Antibody Design Exercises on the Regulator TrmB

The target is the transcriptional regulator TrmB from Candidatus Roizmanbacteria, or possibly one domain of it. Its site spans a strand surface and a neighbouring helix, and the binder is an antibody Fv.

Target sequence: MKKILKKIGLTDNEAKLYIVALRNGPVTITTLAKNAGIKRTTTYSCVSNLKEKGLLSEGKIQKEKIYKAVDPDVLIDIVKTNQEKWHECQKELETIVPQLKAVINNKANISKIEIYEGLKIYGI

Starting binder: VH: QVQLLESGAELARPGASVKLSCKASGYTYPGYLIQWVRQRPGQGLEWIGAIYLHSGNPRYSQKFKGKATLTADTSSSTASMQLSSLASEDSAVYYCARLGQGKGYWGQGTSVTVSS VL: DIQMTQSPSSLSASLGGKVTITCKANQDIYSRLAWYQHKPGKGPRLLIYYGDELKSGISSRFSGSGSGRDYSFSISNLEPEDAATYYCLQEFNRPLTFGGGTKLEIK

In silico complex, binder last:
């Protein structure tokens, strides 16, 4: 369960927190942190990231924020959307690679193949 | 700014099908969800379902399973709803919308009239 | 499914007055509630979200309050343009559900 969430792009802590939210229903940051065994400060950033990824939704009870796990069927939508995004990235790279090769051929210092840190692509 | 442009009014016979479209313009993002809502004459608003624009995966209200079929075309940023086996009860205004998390963008509505 | 009971179904009020509309859910919805204004021939307009958050560009004459299952929406200093049907919408769980609506007339 946690392994596949990490493959989708969740950190270890994000995956733990999502699972805790699934089990407990709507909960506060304090309850999330306690039940996941994660520091409160780290929990705030993980919750922010999970909200941005569409995996937690925010509500409130009186004046206190609570967080609910989004229905797991959204995980399939995330994967399908990422597949399409990578396909588009591939198409763009096919047009850009010749331009990048031209930069090498303009007598810049020859170096080993550079890894593009912004897109962590499996097997590269 | 996001705008939702719906297709034009439809007149149909009982038993026919119609397909309504909703084109999103402005900024859209990979998790963009298009909602469908209907309003029958003299009635309130009813949620039909939703579709993720970029994944094409739909969700349906139980009431509308078998009646509505949602699809999406990512390249044109267009969501579509097919209404099948039309009956007089399906005469309504149909809205597409982007709802939730402080968002409330709606199309103008598409009138569907089913008459013999 | 979450049921939303909206009251009253219709309402008449004078210019410059104040009205209050309520929605009650049959379960906690954790302030995942929006208020919409709907006029014939147009799409609904979002006024309030998360129970009490005023949408950007919307007059502060509109307000929302409540938590849990019980929510209220108010319009102060009524203007002729406020004549419309108002709906609450719960956004906590699928299916999304609307209140039955409140038709507001301005005398």
């Amino acid at each position: 369960m946690k392994k596949i969430l990490k493959k989708i792009g969740l950190t270890d802590n994000e995956a733990k927190l999502y699972i805790v939210a699934l089990r407990n229903g709507p909960v506060t940051i304090t309850t999330l942190a306690k039940n996941a065994g994660i520091k409160r400060t780290t929990t705030y950033s993980c919750v922010s990231n999970l909200k941005e990824k569409g995996l937690l939704s925010e509500g409130k009870i009186q004046k206190e924020k609570i967080y609910k796990a989004v229905d797991p069927d959204v995980l399939i939508d995330i994967v399908k959307t990422n597949q399409e995004k990578w396909h588009e990235c591939q198409k763009e790279l096919e047009t850009i690679v010749p331009q990048l090769k031209a930069v090498i051929n303009n007598k810049a210092n020859i170096s080993k193949i550079e890894i593009y840190e912004g897109l962590k692509i499996y097997g590269i | 700014q996001v705008q939702l442009l719906e297709s034009g009014a439809e007149l149909a016979r009982p038993g026919a099908s119609v397909k309504l479209s909703c084109k999103a313009s402005g900024y859209t993002y990979p998790g963009y969800l298009i909602q469908w809502v209907r309003q029958r004459p003299g009635q309130g608003l009813e949620w039909i379902g939703a579709i993720y624009l970029h994944s094409g995966n739909p969700r349906y209200s139980q009431k509308f399973k078998g009646k509505a079929t949602l699809t999406a075309d990512t390249s044109s940023s267009t969501a579509s709803m097919q209404l099948s086996s039309l009956a007089s009860e399906d005469s309504a205004v149909y809205y597409c919308a982007r709802l939730g998390q402080g968002k409330g963008y709606w199309g103008q509505g598409t009138s569907v009239t089913v008459s013999s | 499914d979450i049921q939303m009971t909206q009251s009253p179904s219709s309402l008449s009020a004078s210019l410059g007055g104040k009205v209050t509309i309520t929605c009650k859910a049959n379960q906690d919805i954790y302030s995942r509630l929006a208020w919409y204004q709907h006029k014939p021939g147009k799409g609904p307009r979002l006024l309030i979200y998360y129970g009490d958050e005023l949408k950007s560009g919307i007059s502060s004459r509109f307000s929302g309050s409540g938590s849990g299952r019980d929510y209220s929406f108010s319009i102060s200093n009524l203007e002729p343009e406020d004549a419309a049907t108002y709906y609450c919408l719960q956004e906590f769980n699928r299916p999304l559900t609307f209140g039955g609506g409140t038709k507001l007339e301005i005398k």

Every structure and binding outcome here is a prediction, with no laboratory measurement behind it. Binder residues carry HC (heavy chain) or LC (light chain), and unprefixed residues are the target's. Numbering runs sequentially along each chain.

The starting design is our first lead. Its LC loops meet P26 and the strands around K60 and K68, while HC CDR-H2 meets the helix around D73 and D77.

1. Problem: Is there any binding benefit from LC Y30T+D52E+F92L? Solution: None; the mutant is a large predicted liability. In the current lead, LC Y30 rests on P26 and I66, LC F92 on P26 and K68, and LC D52 forms a salt bridge with K60. The mutant has no reliable pose. Glutamate keeps the charge, so losing the aromatic rings around P26 is the likelier cause.

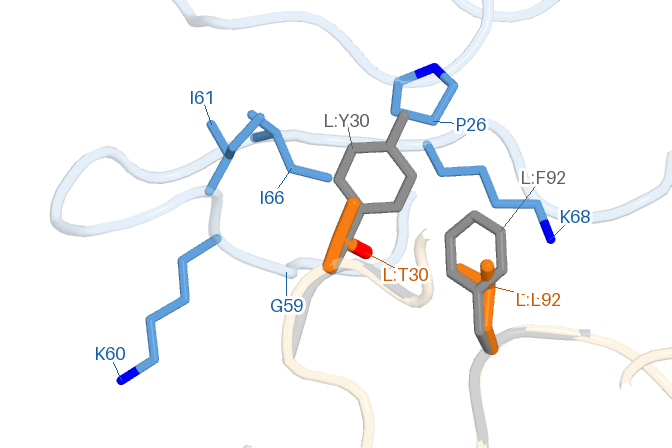
LC Y30T+F92L laid onto the earlier pose near P26, K60 and K68, with old side chains gray, new ones orange and target residues blue. The close-ups each come from a single predicted structure, whose polar contacts are dashed; the text goes by what most predictions agree on, which may be fewer bonds.

2. Problem: What's the binding verdict on HC S55R plus LC Y30L+F92S? Solution: Unfavorable, with far weaker predicted binding. Again the model cannot place the binder with confidence. The same rings are gone, and a long, positive arginine replaces HC S55, which hydrogen-bonds to D77 and lies against K80. Either change could be responsible.

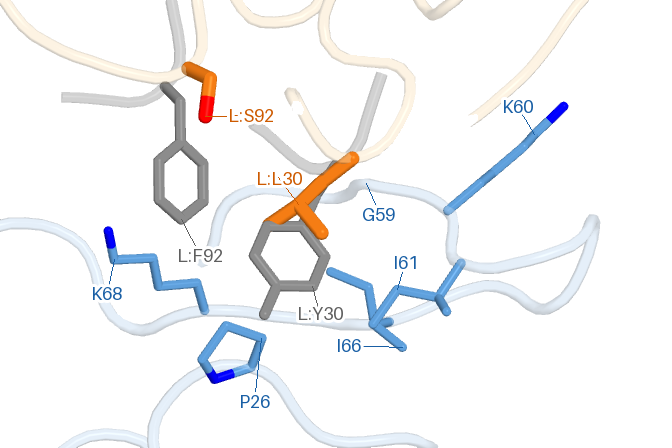
LC Y30L+F92S beside target P26, K60, I66 and K68.

3. Problem: I'm considering ordering HC Y29S+N57I plus LC S31N+R32W. Does it bind better or worse than the current lead? Solution: Better, by prediction, so it becomes the lead. The pose shifts. LC W32 keeps arginine's hydrogen bond to the E58 backbone, adds one to S57, and spreads across S57 to G59, I66 and K68. A broad ring with an NH donor plausibly suits this strand surface. HC I57 trades a hydrogen bond with D77 for packing on D73 and I76. LC position 31 still touches K60, and HC position 29 stays clear of the target. No replacement can be credited alone.

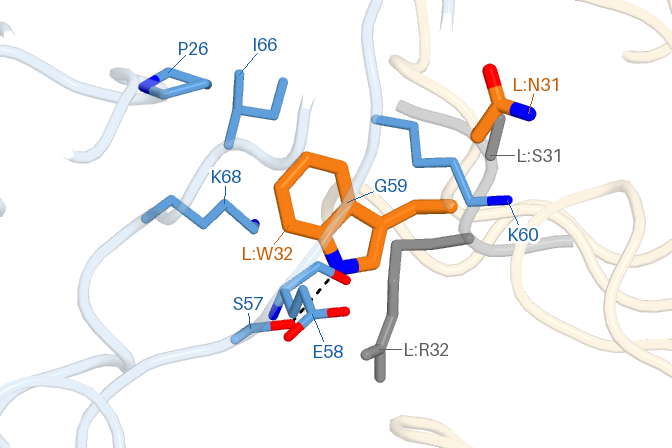
LC R32W+S31N with target S57, E58, G59, K60, I66 and K68.

4. Problem: How does HC L53S+S55D plus LC R94L alter recognition of the target? Solution: Predicted recognition worsens. HC S55 hydrogen-bonds to D77, whereas aspartate, perhaps repelled by that acid, only grazes K85 in a shifted pose. HC position 53 loses its faint touch on D77, and LC L94 gives up arginine's salt bridge to D71.

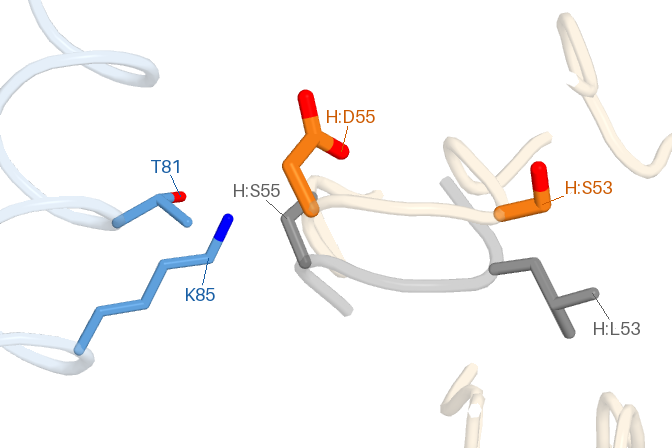
HC S55D+L53S near target T81 and K85, with the old binder laid onto the new pose.

5. Problem: Does HC Y52N+Q101N plus LC L33F bring any binding benefit? Solution: Yes, a predicted benefit, and this mutant takes the lead. HC N101 hydrogen-bonds to the E58 backbone, where glutamine only leaned on S57; the shorter amide may fit the strand better. HC N52 keeps D77 but releases D73 and V74, and LC position 33 has no steady contact before or after. The pose moves, bringing HC Y27, S29 and G31 to target E52.

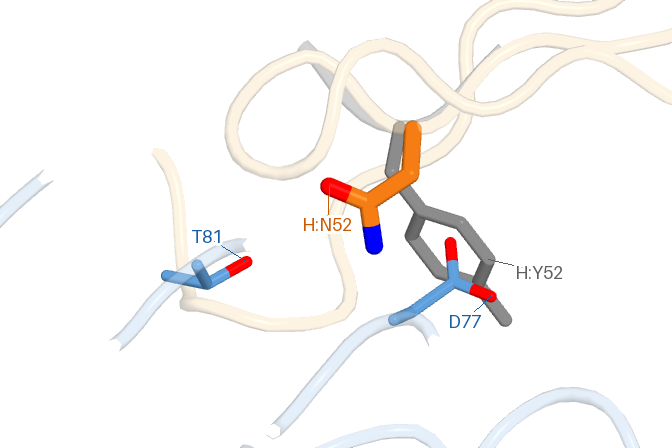
HC Y52N near target D77 and T81, with the old binder laid onto the new pose.

6. Problem: What's the verdict on HC P30F+I57V plus LC Y50F+F92Y? Solution: Unfavorable; modelled binding weakens. LC F50 lacks the hydroxyl that bonded to E58. The smaller HC V57 keeps K80 but loses I76 and D77. HC F30 finds no partner, and its loop lets go of target E52. LC Y92 preserves phenylalanine's contacts, making it the least obvious suspect.

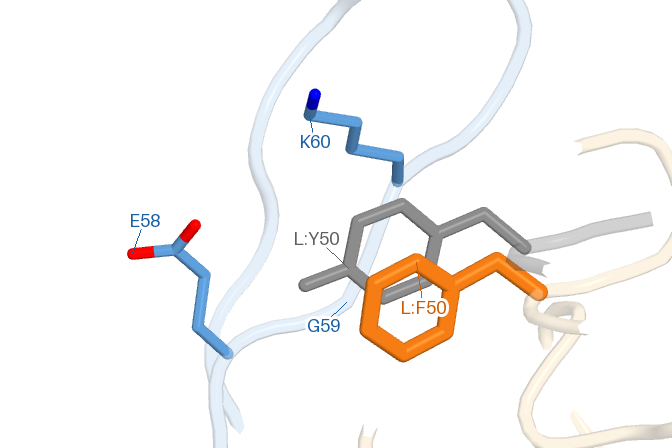
LC Y50F beside target E58, G59 and K60.

7. Problem: Would HC Y27F plus LC N31L+F92L bind better or worse than the current lead? Solution: Far worse, the model predicts. HC F27 cannot make tyrosine's hydrogen bond to target E52, and LC position 31 moves from I61 to K60 as the pose shifts. LC L92 retains the backbone hydrogen bond to K68 but no longer packs on P26 or K68, suggesting that the ring supplies something leucine cannot.

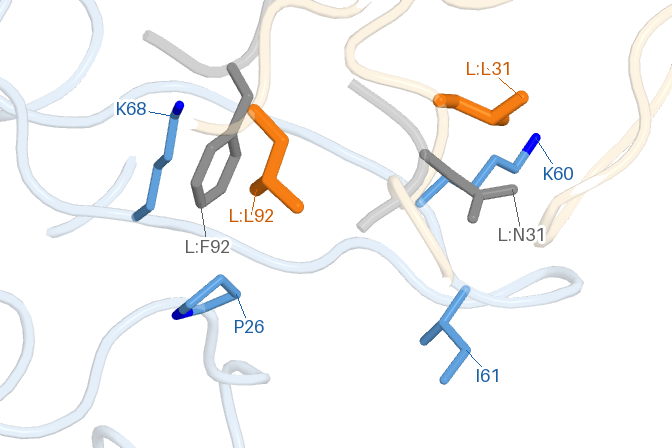
LC F92L+N31L with target P26, K60, I61 and K68.

8. Problem: How does HC S29F plus LC W32R change recognition? Solution: Predicted recognition worsens sharply, and no dependable pose emerges. HC S29 sits against target E52, where phenylalanine may be too bulky. LC W32 by now covers P26, S57 to G59 and I66 to K68. Arginine, though it is the starting residue, probably cannot reproduce that flat surface.

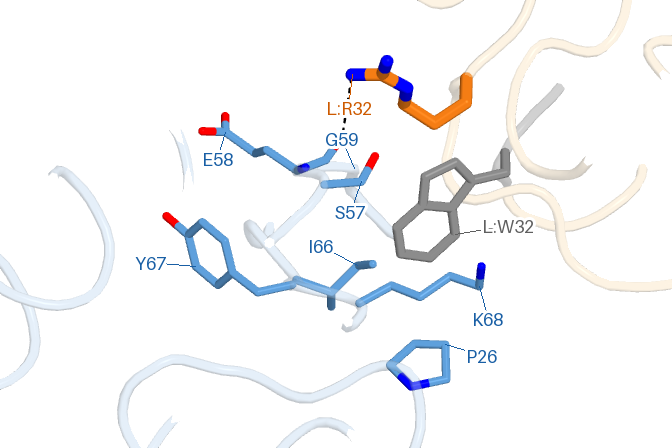
LC W32R with target P26, S57 to G59 and I66 to K68.

9. Problem: Any binding benefit from HC H54N plus LC W32E+R94F? Solution: None; it is a severe liability in the model, which leaves the pose uncertain. Glutamate replaces the tryptophan ring with a negative charge near E58, and LC F94 cannot form arginine's salt bridges to D71 and D73. HC H54 only brushes T81 and E84, so its replacement probably matters less.

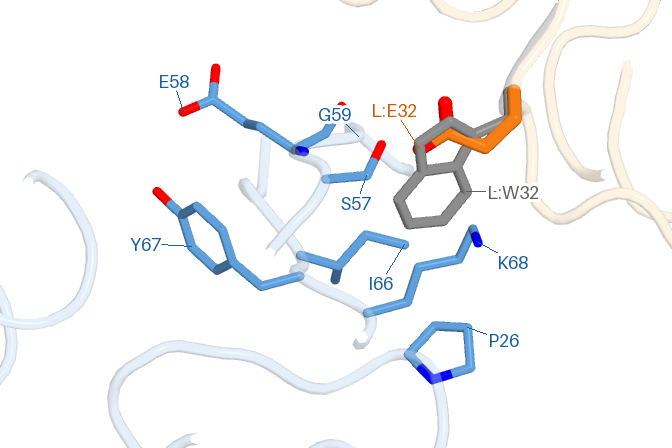
LC W32E laid onto the earlier pose near target P26, S57 to G59 and I66 to K68.

10. Problem: What's the binding verdict on HC S29T+G31T? Solution: Indifferent, with no real predicted change, so the current lead stays. Both positions lose target E52, as does HC Y27, and HC N101 loses its bond to E58. These contacts appear dispensable here.

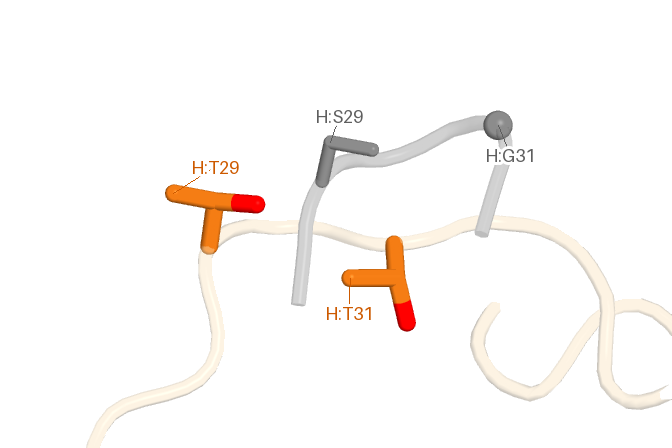
HC G31T+S29T with the old binder laid onto the new pose and no target residue close enough to draw.

11. Problem: Suppose I order HC Y27I+P30G plus LC E53M. Should I expect better or worse binding? Solution: Worse; computed binding drops. LC E53 forms a salt bridge with K60, which neutral methionine scarcely reaches. The HC loop also leaves target E52, but mutant 10 tolerated that. The lost charge pair, or extra flexibility from glycine, is the more plausible cause.

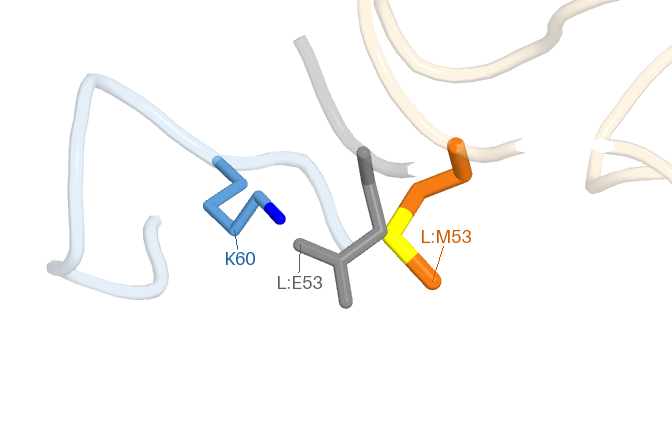
LC E53M beside target K60.

12. Problem: How does HC N52Y plus LC R94Q alter recognition? Solution: Predicted recognition improves, giving a new lead. The restored HC Y52 packs on G54, whereas asparagine touched D77. HC I57 gains I78 and T81, and HC S55 makes a backbone hydrogen bond with K85. LC Q94 gives up the salt bridges to D71 and D73, and HC Y27, S29 and G31 leave target E52. Better packing against the helix may outweigh those losses.

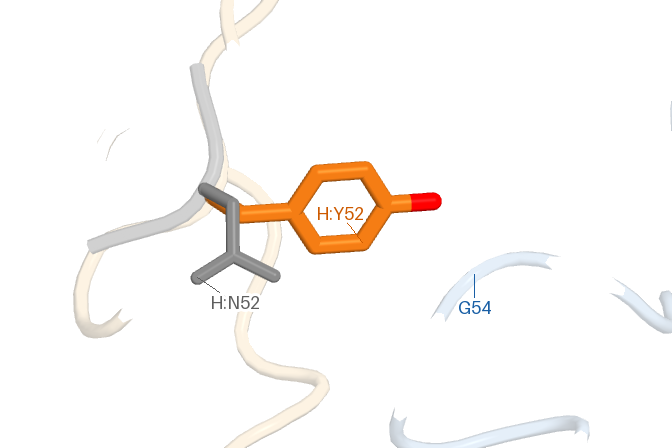
HC N52Y near target G54, with the old binder laid onto the new pose.

13. Problem: Is anything gained in binding from HC P30L plus LC Y30F+Y50F? Solution: No, it's a predicted liability. As the pose shifts, HC position 30 swaps target E52 for I78 and T81, and LC position 30 leaves P26 for K60, I61 and I66. LC F50 only skims E58 and K60, where tyrosine packed on G59 and K60. With both gains and losses, the contacts do not clearly explain the drop.

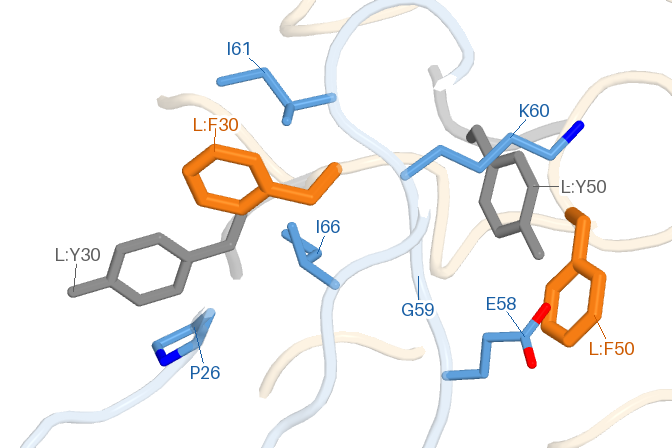
LC Y30F+Y50F with target P26, E58 to I61 and I66.

14. Problem: What's the verdict on HC Y32L+N101Q plus LC W32N? Solution: Strongly unfavorable, with much weaker predicted binding. LC N32 touches G59 and bonds to the K60 backbone but abandons most of tryptophan's footprint, the likeliest cause. HC Q101 touches E58 without asparagine's hydrogen bond, and HC position 32 remains out of contact.

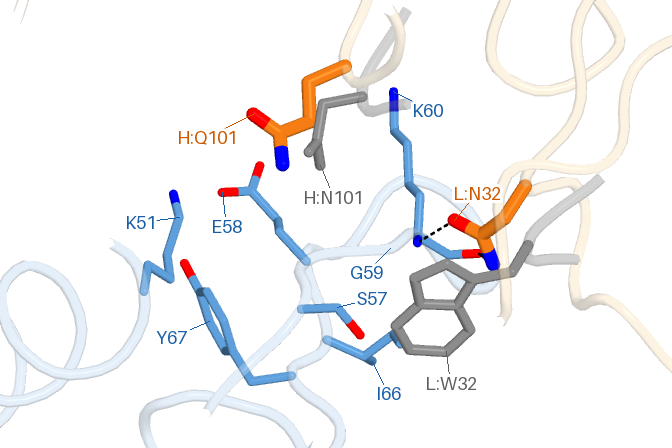
LC W32N and HC N101Q with target S57 to K60, I66 and Y67.

The best design overall is mutant 12, with a confidently modelled interface and far better predicted binding than the start. It carries HC Y29S+N57I+Q101N and LC S31N+R32W+L33F+R94Q.

Final binder: VH: QVQLLESGAELARPGASVKLSCKASGYTSPGYLIQWVRQRPGQGLEWIGAIYLHSGIPRYSQKFKGKATLTADTSSSTASMQLSSLASEDSAVYYCARLGNGKGYWGQGTSVTVSS VL: DIQMTQSPSSLSASLGGKVTITCKANQDIYNWFAWYQHKPGKGPRLLIYYGDELKSGISSRFSGSGSGRDYSFSISNLEPEDAATYYCLQEFNQPLTFGGGTKLEIK

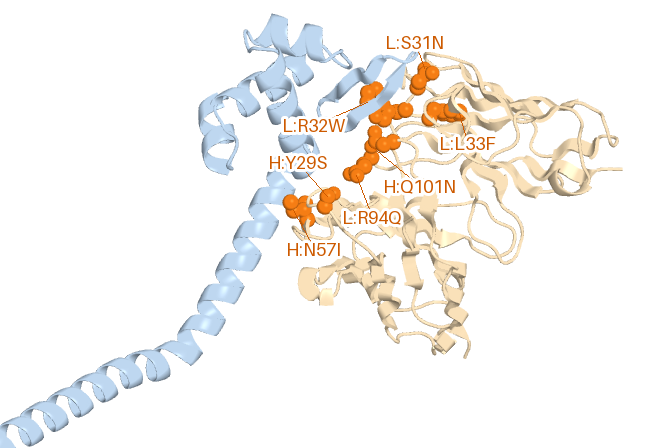
The whole final complex, with the target pale blue, the binder pale orange and side chains that differ from the start as orange spheres.

What does this target want? Since replacements always came in groups, each preference is an inference. The predictions favor aromatic cover on the strands and P26: above all LC W32, supported by LC F92 on P26 and K68, LC Y30 on P26, and LC Y50 on G59 and K60. They also favor an acid at LC 53 for K60 and a short amide at HC 101 for the E58 backbone. Along the helix, they favor hydrophobic HC I57 on D77, I78 and T81, a small neutral HC S55, and positive HC R59 paired with D77, though that arginine is never varied. HC Y52 adds packing on the loop residue G54.

The salt bridges from LC 94 and the hydrogen bonds to target E52 look expendable. The predictions argue against charged or small residues at LC 32, non-aromatic residues at LC 30 and 92, removing the hydroxyl of LC Y50, and putting a charge at HC 55.